The starting design is an antibody Fv modelled against a DUF1499 domain-containing protein from Actinomycetes, where it sits across neighbouring strands and the loops that lead out of them.

The target, possibly one domain of the full protein: MGASYEETMIVPIAAADVGQRAFEVLRHLQGAAGSIATTQPGVLSASFRATWRKWGEKVIVHIDQASDGTVVRIRSACAFPFQVFDWGVNRGNVQRIRAGLESPRRTEVR

The starting design: VH: QVQLVQSGAEVKKPGASVKVSCKASGYSLKENFIKWVRQAPGQGLEWMGRIFMGYNHTKYAPRLQDRVTMTRDTSTSTVYMELSSLRSEDTAVYYCARNNWDRHEEYWGQGTTVTVSS VL: DVVMTQSPLSLPVTLGQPASISCKSSQSLLNSQGNTLLHWFQQRPGQSPRRLIYKASNRDSGVPDRFSGSGSGTDFTLKISRVEAEDVGVYYCMQSIQYPYTFGQGTRLEIK

Structure prediction before any mutation:
Amino acid sequence: MGASYEETMIVPIAAADVGQRAFEVLRHLQGAAGSIATTQPGVLSASFRATWRKWGEKVIVHIDQASDGTVVRIRSACAFPFQVFDWGVNRGNVQRIRAGLESPRRTEVR
Amino acid sequence: QVQLVQSGAEVKKPGASVKVSCKASGYSLKENFIKWVRQAPGQGLEWMGRIFMGYNHTKYAPRLQDRVTMTRDTSTSTVYMELSSLRSEDTAVYYCARNNWDRHEEYWGQGTTVTVSS
Amino acid sequence: DVVMTQSPLSLPVTLGQPASISCKSSQSLLNSQGNTLLHWFQQRPGQSPRRLIYKASNRDSGVPDRFSGSGSGTDFTLKISRVEAEDVGVYYCMQSIQYPYTFGQGTRLEIK
């Protein structure tokens, strides 16, 4: 029952390239203490820790190639299951990840 | 209801350029694609390229890459396809199409006939 | 370029009977995310193309359930369980695994 937030977006690059970009964005945002795993094809899982919170957040990024472009679903949830209030942290996590995936400088496709 | 309305038919000489417009009415989506497909008389379909409406990101078929340019005007929800150095082989109906990934629908323009004759 | 080969190229069918159209690709259309990037289109006489099936087996919104798609890897099939007069036209498969996207040469469906 932990607090969570989710957004879905579409980007113009291929799913494999989105996966690589998402990994880089997650690595940048989570800091040195976090972890990233590819739990199955098209699914990245990352741990985020904020210095003011005891348990942090779990982030999941689902990547699915459409007929044109790639659909990305980004979810952040409090790692502590009884946390019902997150001070907007999960929304902040999702919005920063979304912004990293929307950058024109990092999304060129051959 | 979303509609894609294309500009009217064109007759051109070899060596000229043509610019076809495709206006999306009823709904404007920055997170969307417009693709262009052409069909020569009695022939099949040929994918020409596509443009992302969110920001100017294009991909063209390699055969056409040196002659095709796709641009967008997000304020009018309009995409333009320009093909230069026209040849008789470019005589075709040119279609724009838009995929609505949320609703699993694909919308097509009515087609624009471009005739290249000497 | 990925070559898409359709068969048959001409398909006369009796009204109410099933129809089946084959499409073969020169390489696998399965991407690393588990998506099969094969799509089916219908073009009725004098009309724009219309997508029927996306990602091998998913019907687009508003497409009658007599249309179905199947297959994986390099071999794909579009089936019409009972052909109706409005189904006359040309059917195309298209791949979106890599640029440039390419269509099959088309299958003309006609009523006998």

All structures and binding outcomes here come from prediction, and none has been measured. Binder residues are marked HC (heavy chain) or LC (light chain), and unmarked residues are the target's. Numbering runs sequentially along each chain and follows no antibody scheme.

The heavy chain covers a largely nonpolar patch: HC Phe33, HC Phe52, HC Tyr55 and HC His57 gather around Pro12, while HC Trp101 lies on Thr8, Ile10 and Val71. HC Arg50 forms a salt bridge with Asp68, and the light chain mostly makes hydrogen bonds along Asp64 to Ser67. Each mutant is compared with the baseline, meaning the best design so far.

LC L37F replaces a CDR-L1 leucine that rests on Gln65. The mutant is predicted to bind more avidly than the starting design, and it becomes the baseline. The phenylalanine reaches Ala66 and Ser67 as well as Gln65, and nearby hydrogen bonds rearrange. A broad, flat ring probably covers this stretch better than a branched side chain does.

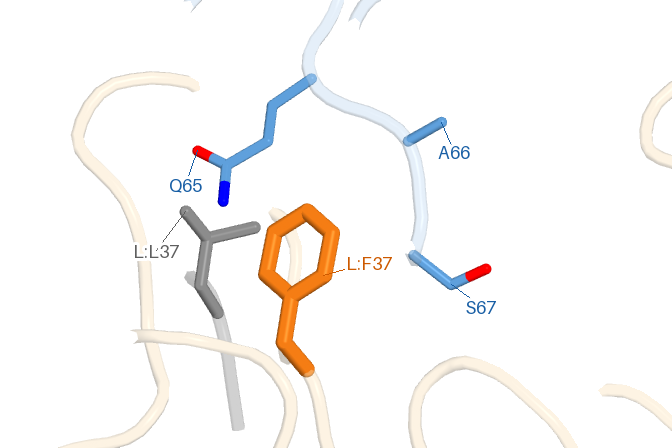
LC L37F beside Gln65, Ala66 and Ser67, with the old side chain gray, the new one orange and target residues blue. Each close-up shows one of several predicted models, with close polar atoms joined by dashes; the description keeps to bonds found in a majority of the models.

HC F52T changes a CDR-H2 ring that now touches Ile10 and Pro12. With this edit, predicted affinity falls sharply, and the phenylalanine stays. No reliable binding pose emerges, so there are no new contacts to read. Threonine may be too short and polar to cover these nonpolar residues.

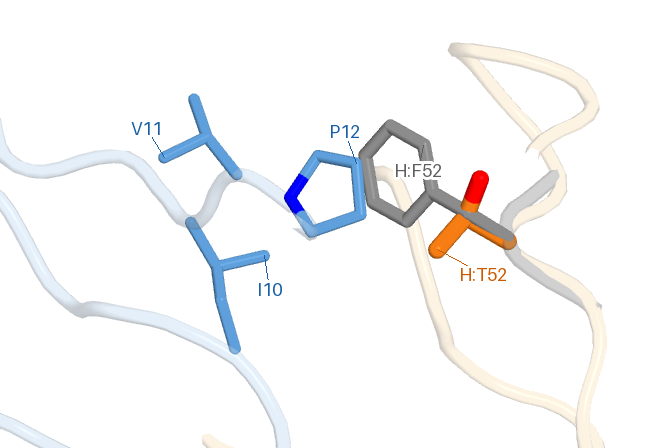
HC F52T laid onto the baseline pose, near Ile10, Val11 and Pro12.

HC H57N alters another CDR-H2 residue lying against Pro12. The prediction is a roughly neutral change, and the baseline stands. Asparagine still touches the proline, suggesting that a compact polar side chain can stand in for histidine.

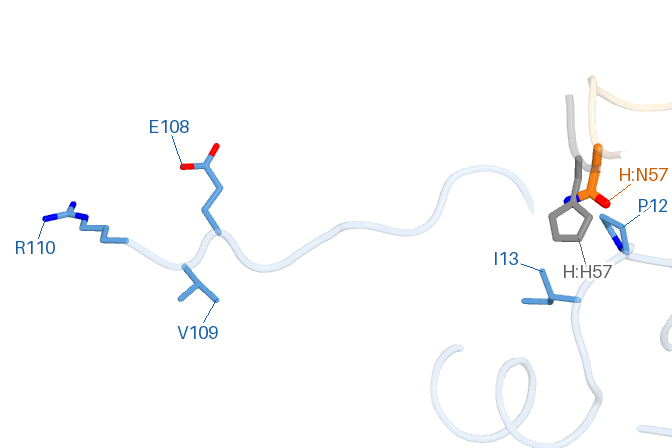
HC H57N with Pro12, Ile13 and Glu108 to Arg110.

HC Y55V replaces the CDR-H2 tyrosine that contacts Pro12 and Pro104. Introducing it greatly decreases computed affinity, and it is dropped. The mutant cannot be placed on the target with confidence. Rings often stack well on prolines, but this mutant alone cannot separate the loss of the ring from a poor fit of valine.

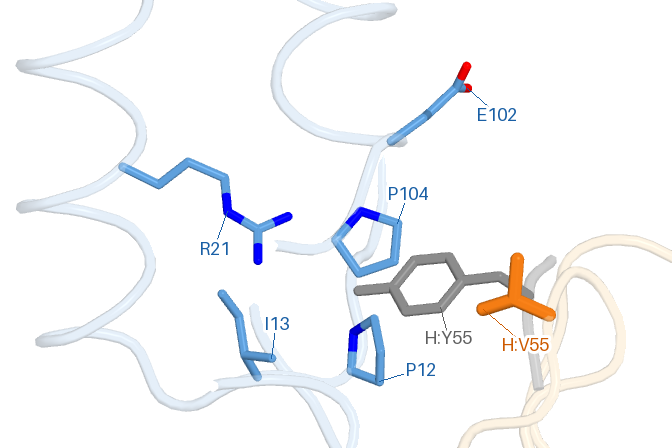
HC Y55V laid onto the baseline pose, near Pro12, Glu102 and Pro104.

LC Y101H changes a CDR-L3 tyrosine that lies against Asp68 and hydrogen-bonds to both that residue and the Ser67 backbone. Following this edit, the binder is expected to bind more strongly, so it is carried forward. Histidine keeps the backbone bond and lets go of Asp68. Ser67 gains side-chain bonds with LC His39 and LC Ser96, while losing its bond to HC Asn99 and its backbone bond to LC Ser96. The smaller ring may let the light chain settle around the serine.

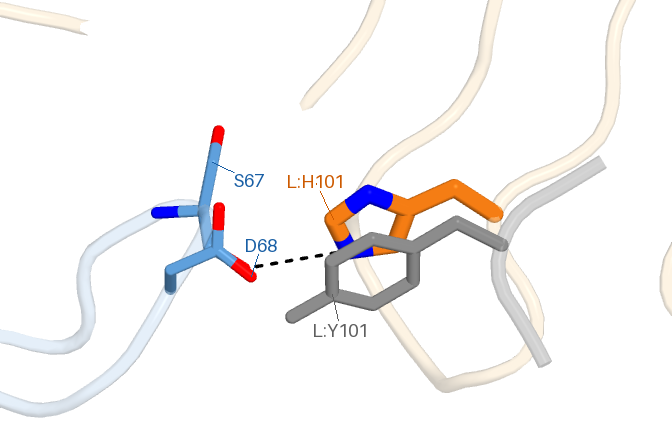
LC Y101H beside Ser67 and Asp68.

LC N31W replaces a CDR-L1 asparagine that hydrogen-bonds to Gln65. Relative to the baseline, it greatly weakens the modelled association and is set aside. Tryptophan touches Gln65 without that bond, the pose shifts, and LC Gln33 loses its bonds to Ile63, Asp64 and Gln65. The bulky ring probably pushes this polar loop out of register.

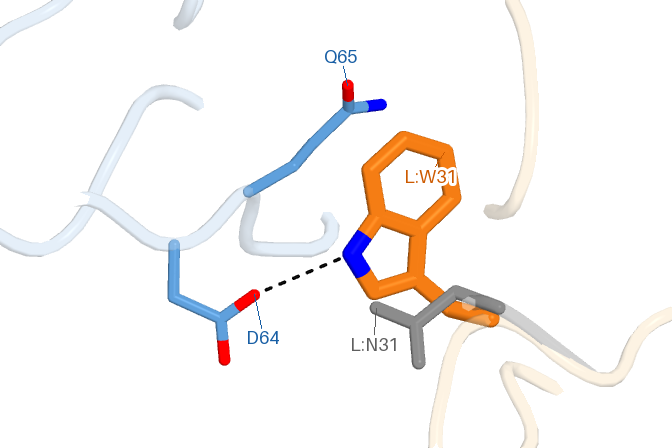
LC N31W near Asp64 and Gln65, with the old binder laid onto the new pose.

HC H57L returns to the histidine on Pro12. This mutant is predicted to bind far less avidly than the baseline and is not kept. Leucine still meets the proline, but HC Arg50 loses its bond to the Pro12 backbone and LC Asn31 its bond to Gln65, while other contacts form. Touching Pro12 is apparently not enough, and shape or polarity may matter too.

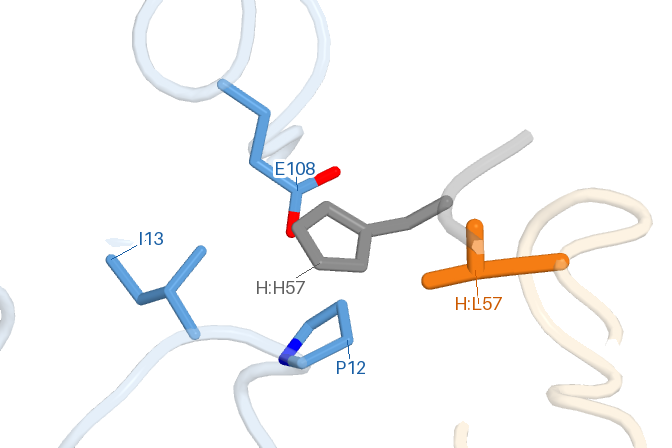
HC H57L with Pro12, Ile13 and Glu108.

HC H57Y puts a larger ring at the same Pro12 contact. When tyrosine goes in, predicted affinity falls, so histidine remains. The new ring touches Ile13 as well as Pro12, and the contacts do not explain the loss.

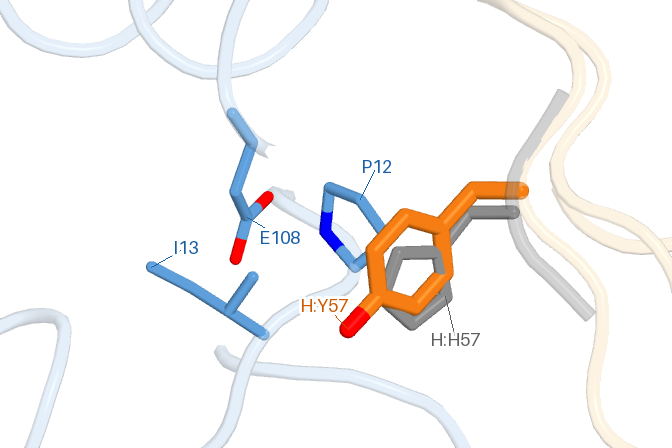
HC H57Y with Pro12, Ile13 and Glu108.

LC Q33N shortens a CDR-L1 glutamine that bonds to Asp64 and to the backbone of Ile63 and Gln65. The computed verdict is little or no change, leaving the baseline as it is. Asparagine retains only the Asp64 bond. The backbone bonds may be worth little on balance, as is common where water can take their place.

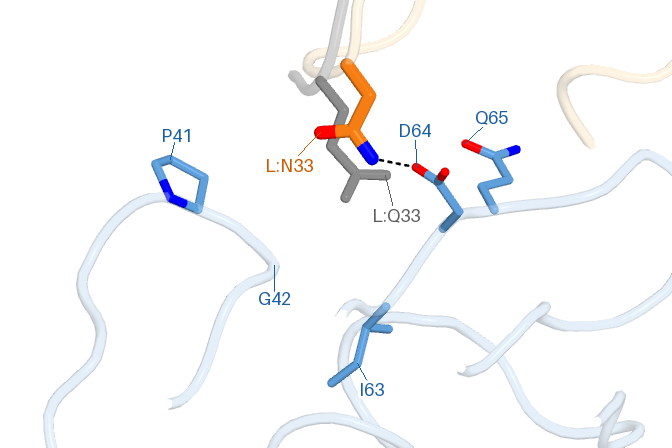
LC Q33N near Pro41, Gly42 and Ile63 to Gln65.

HC F33V replaces the CDR-H1 ring spanning Ile10, Pro12, Asp68 and Gly69. Introducing valine steeply decreases predicted affinity, and the edit is discarded. It reaches only Ile10 and Asp68, the pose moves, and HC Arg50 loses its bond to the Pro12 backbone. The ring seems to anchor the binder by bridging two segments of the target.

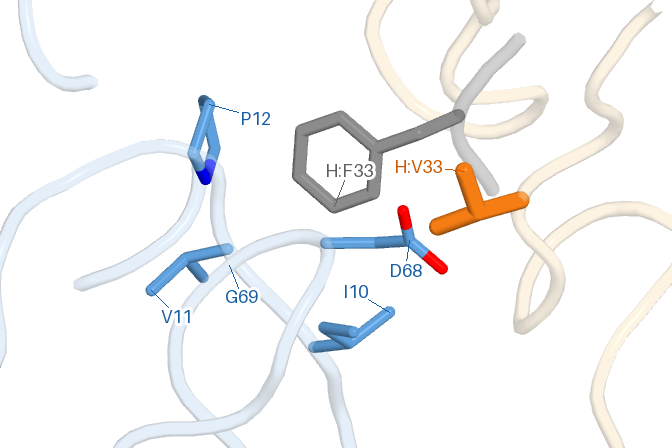
HC F33V with Ile10 to Pro12, Asp68 and Gly69.

HC W101L trims the CDR-H3 tryptophan lying over Thr8, Met9, Ile10 and Val71. After this edit, the binder is expected to bind about as strongly as before, and tryptophan is retained. Leucine only grazes Ile10 and Val71, while HC Phe52 regains a contact with Ile10. Either that compensates, or the tryptophan contributes less than its footprint suggests.

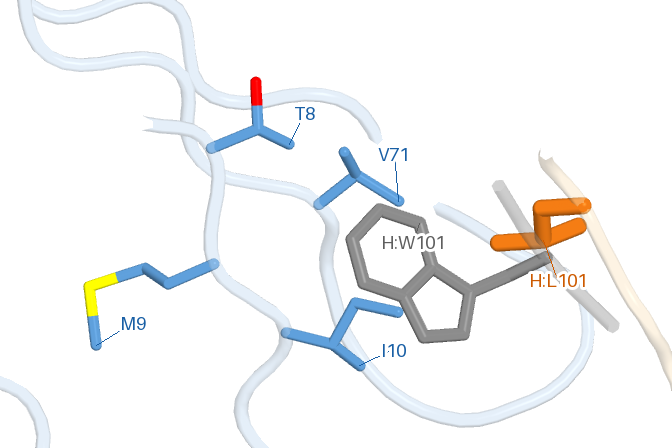
HC W101L over Thr8, Met9, Ile10 and Val71.

HC H57P swaps the histidine against Pro12 for a proline. Compared with the baseline, it severely weakens the predicted association and is dropped. No dependable pose is found. Proline restricts the backbone and lacks an amide hydrogen, so it may distort CDR-H2.

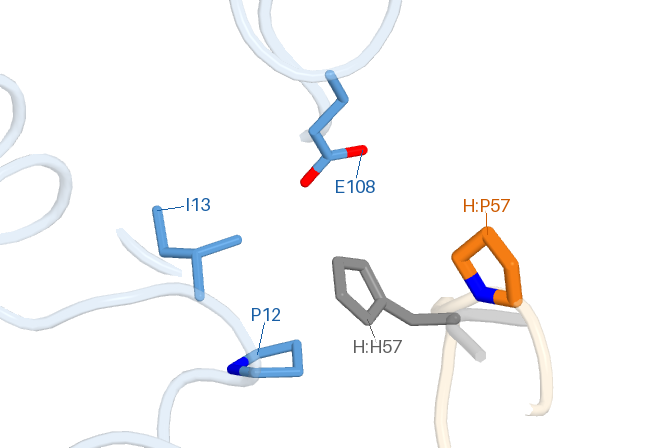
HC H57P with Pro12, Ile13 and Glu108.

LC Y99F removes the hydroxyl from a CDR-L3 tyrosine that hydrogen-bonds to Asp68. The mutant is predicted to bind much as the baseline does, and is not adopted. Phenylalanine rests against Asp68, HC Arg50 trades its salt bridge for a bond to that residue's backbone, and LC His39 loses its bond to Ser67. This polar network appears to allow more than one arrangement.

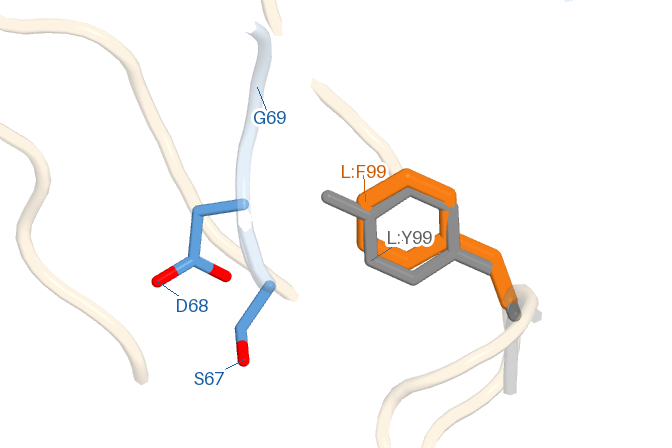
LC Y99F beside Ser67, Asp68 and Gly69.

LC F37L restores leucine in place of the ring covering Gln65, Ala66 and Ser67. With leucine back, computed affinity falls a long way, so phenylalanine stays. Contact shrinks to Gln65 and LC Gln33 loses its hydrogen bonds, although LC Asn35 and LC Lys55 engage Asp64. The reversal supports the idea that the ring both covers this surface and helps position its own loop.

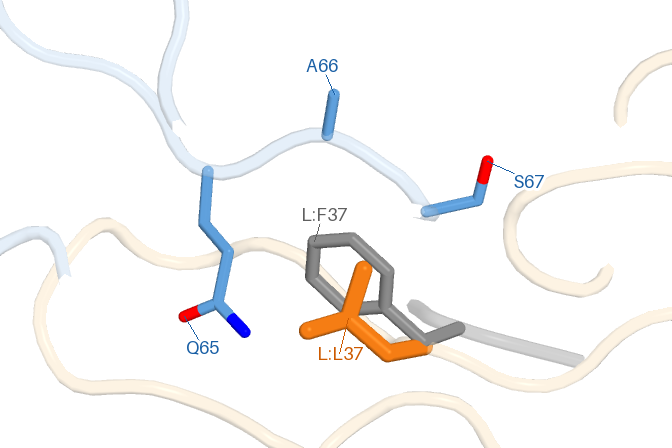
LC F37L beside Gln65, Ala66 and Ser67.

LC F37Y adds a hydroxyl to that same ring over Gln65 to Ser67. The prediction is a worse binder, and the baseline holds. Tyrosine bonds to the Gln65 backbone but loses Ser67, and LC Gln33 gives up its bonds to Asp64 and Gln65. The hydroxyl may be competing with a neighbour for the same backbone partner.

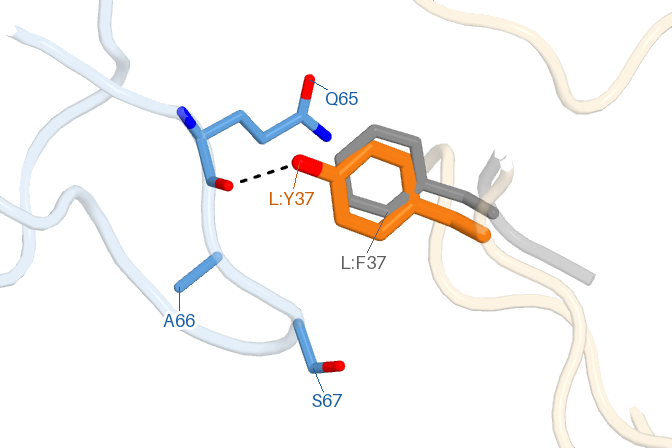
LC F37Y beside Gln65, Ala66 and Ser67.

HC D102I replaces a CDR-H3 aspartate that has no lasting contact with the target. Introducing it increases predicted affinity, and this mutant becomes the baseline. Isoleucine lies on Thr8, Met9, Ile10 and Val71, and HC Trp101 now reaches Ala66 and Ser67. HC Lys30 gains a salt bridge with Glu102, while HC Glu31 loses both its salt bridge with Arg98 and its unfavourable closeness to Glu102. The likely benefit is that a hydrophobic side chain can settle on strands where a charge would be costly to bury.

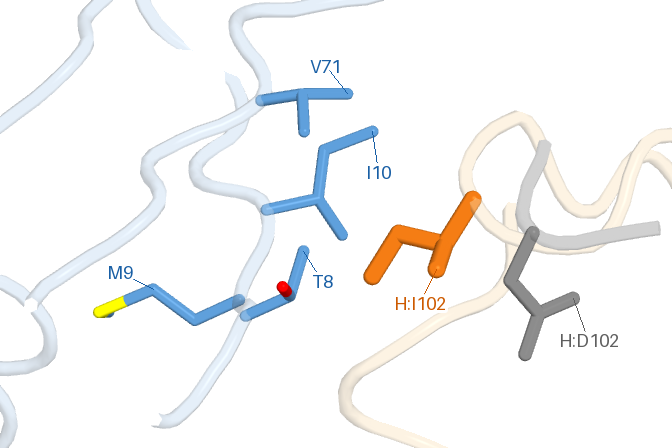
HC D102I with Thr8, Met9, Ile10 and Val71.

HC F33D changes the ring that now touches Ile10, Pro12 and Asp68. Following this edit, the binder is expected to bind far more weakly, and the ring is kept. The complex has no trustworthy pose. Like valine, aspartate probably cannot span the site, and it would also bring a negative charge close to Asp68.

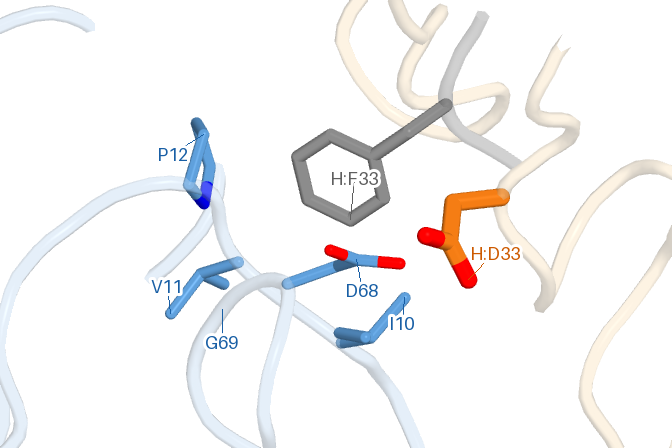
HC F33D with Ile10 to Pro12, Asp68 and Gly69.

HC Y55A cuts back the tyrosine that touches Pro12 and Pro104 and now also bonds to Glu108. Relative to the baseline, it leaves the modelled association about the same, and it is not carried forward. Alanine makes no persistent contact, while HC Phe52 picks up Ile10. The ring thus seems dispensable here. The earlier loss with valine may reflect its branching close to the backbone, though the two edits are made on different baselines.

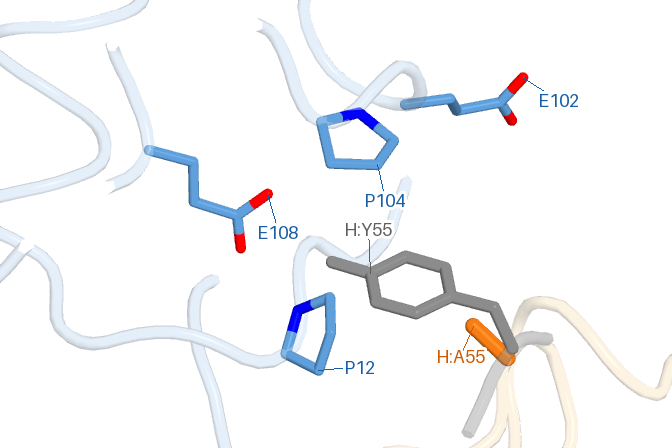
HC Y55A near Pro12, Glu102, Pro104 and Glu108.

The best design overall is LC L37F + LC Y101H + HC D102I. It has a confidently modelled interface and is predicted to bind far better than the start.

Its sequence: VH: QVQLVQSGAEVKKPGASVKVSCKASGYSLKENFIKWVRQAPGQGLEWMGRIFMGYNHTKYAPRLQDRVTMTRDTSTSTVYMELSSLRSEDTAVYYCARNNWIRHEEYWGQGTTVTVSS VL: DVVMTQSPLSLPVTLGQPASISCKSSQSLLNSQGNTFLHWFQQRPGQSPRRLIYKASNRDSGVPDRFSGSGSGTDFTLKISRVEAEDVGVYYCMQSIQYPHTFGQGTRLEIK

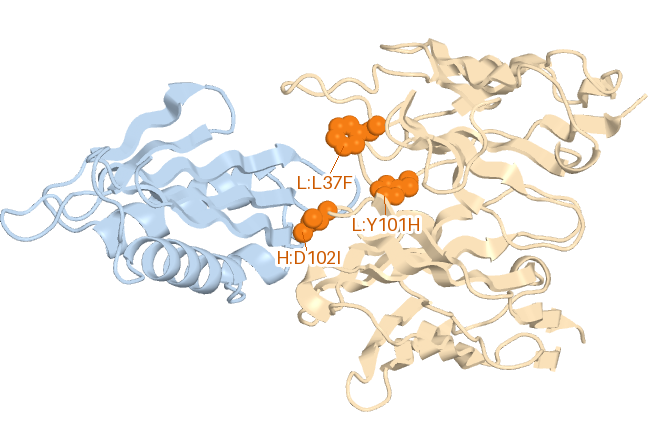
The whole final complex, with the target pale blue, the binder pale orange and the side chains that differ from the start as orange spheres.

On the heavy chain, the predictions favor nonpolar cover for the surface around Ile10, Pro12 and Val71. HC Phe33 and HC Phe52 appear to carry this side of the interface, and HC Ile102 extends it across the strands. At HC position 57, histidine or asparagine is preferred to leucine, tyrosine or proline. On the light chain, the predictions favor a close fit along Gln65 to Ser67: a ring without a hydroxyl at LC position 37, histidine over tyrosine at LC position 101, and the small, polar LC Asn31.

There is more latitude at LC Gln33, LC Tyr99 and HC Trp101, although each is varied only before HC Ile102 is in place, and HC Tyr55 can give way to alanine in the final design. The predictions argue against small or charged replacements for the heavy-chain phenylalanines, valine at HC position 55, leucine or tyrosine at LC position 37, and bulk at LC position 31.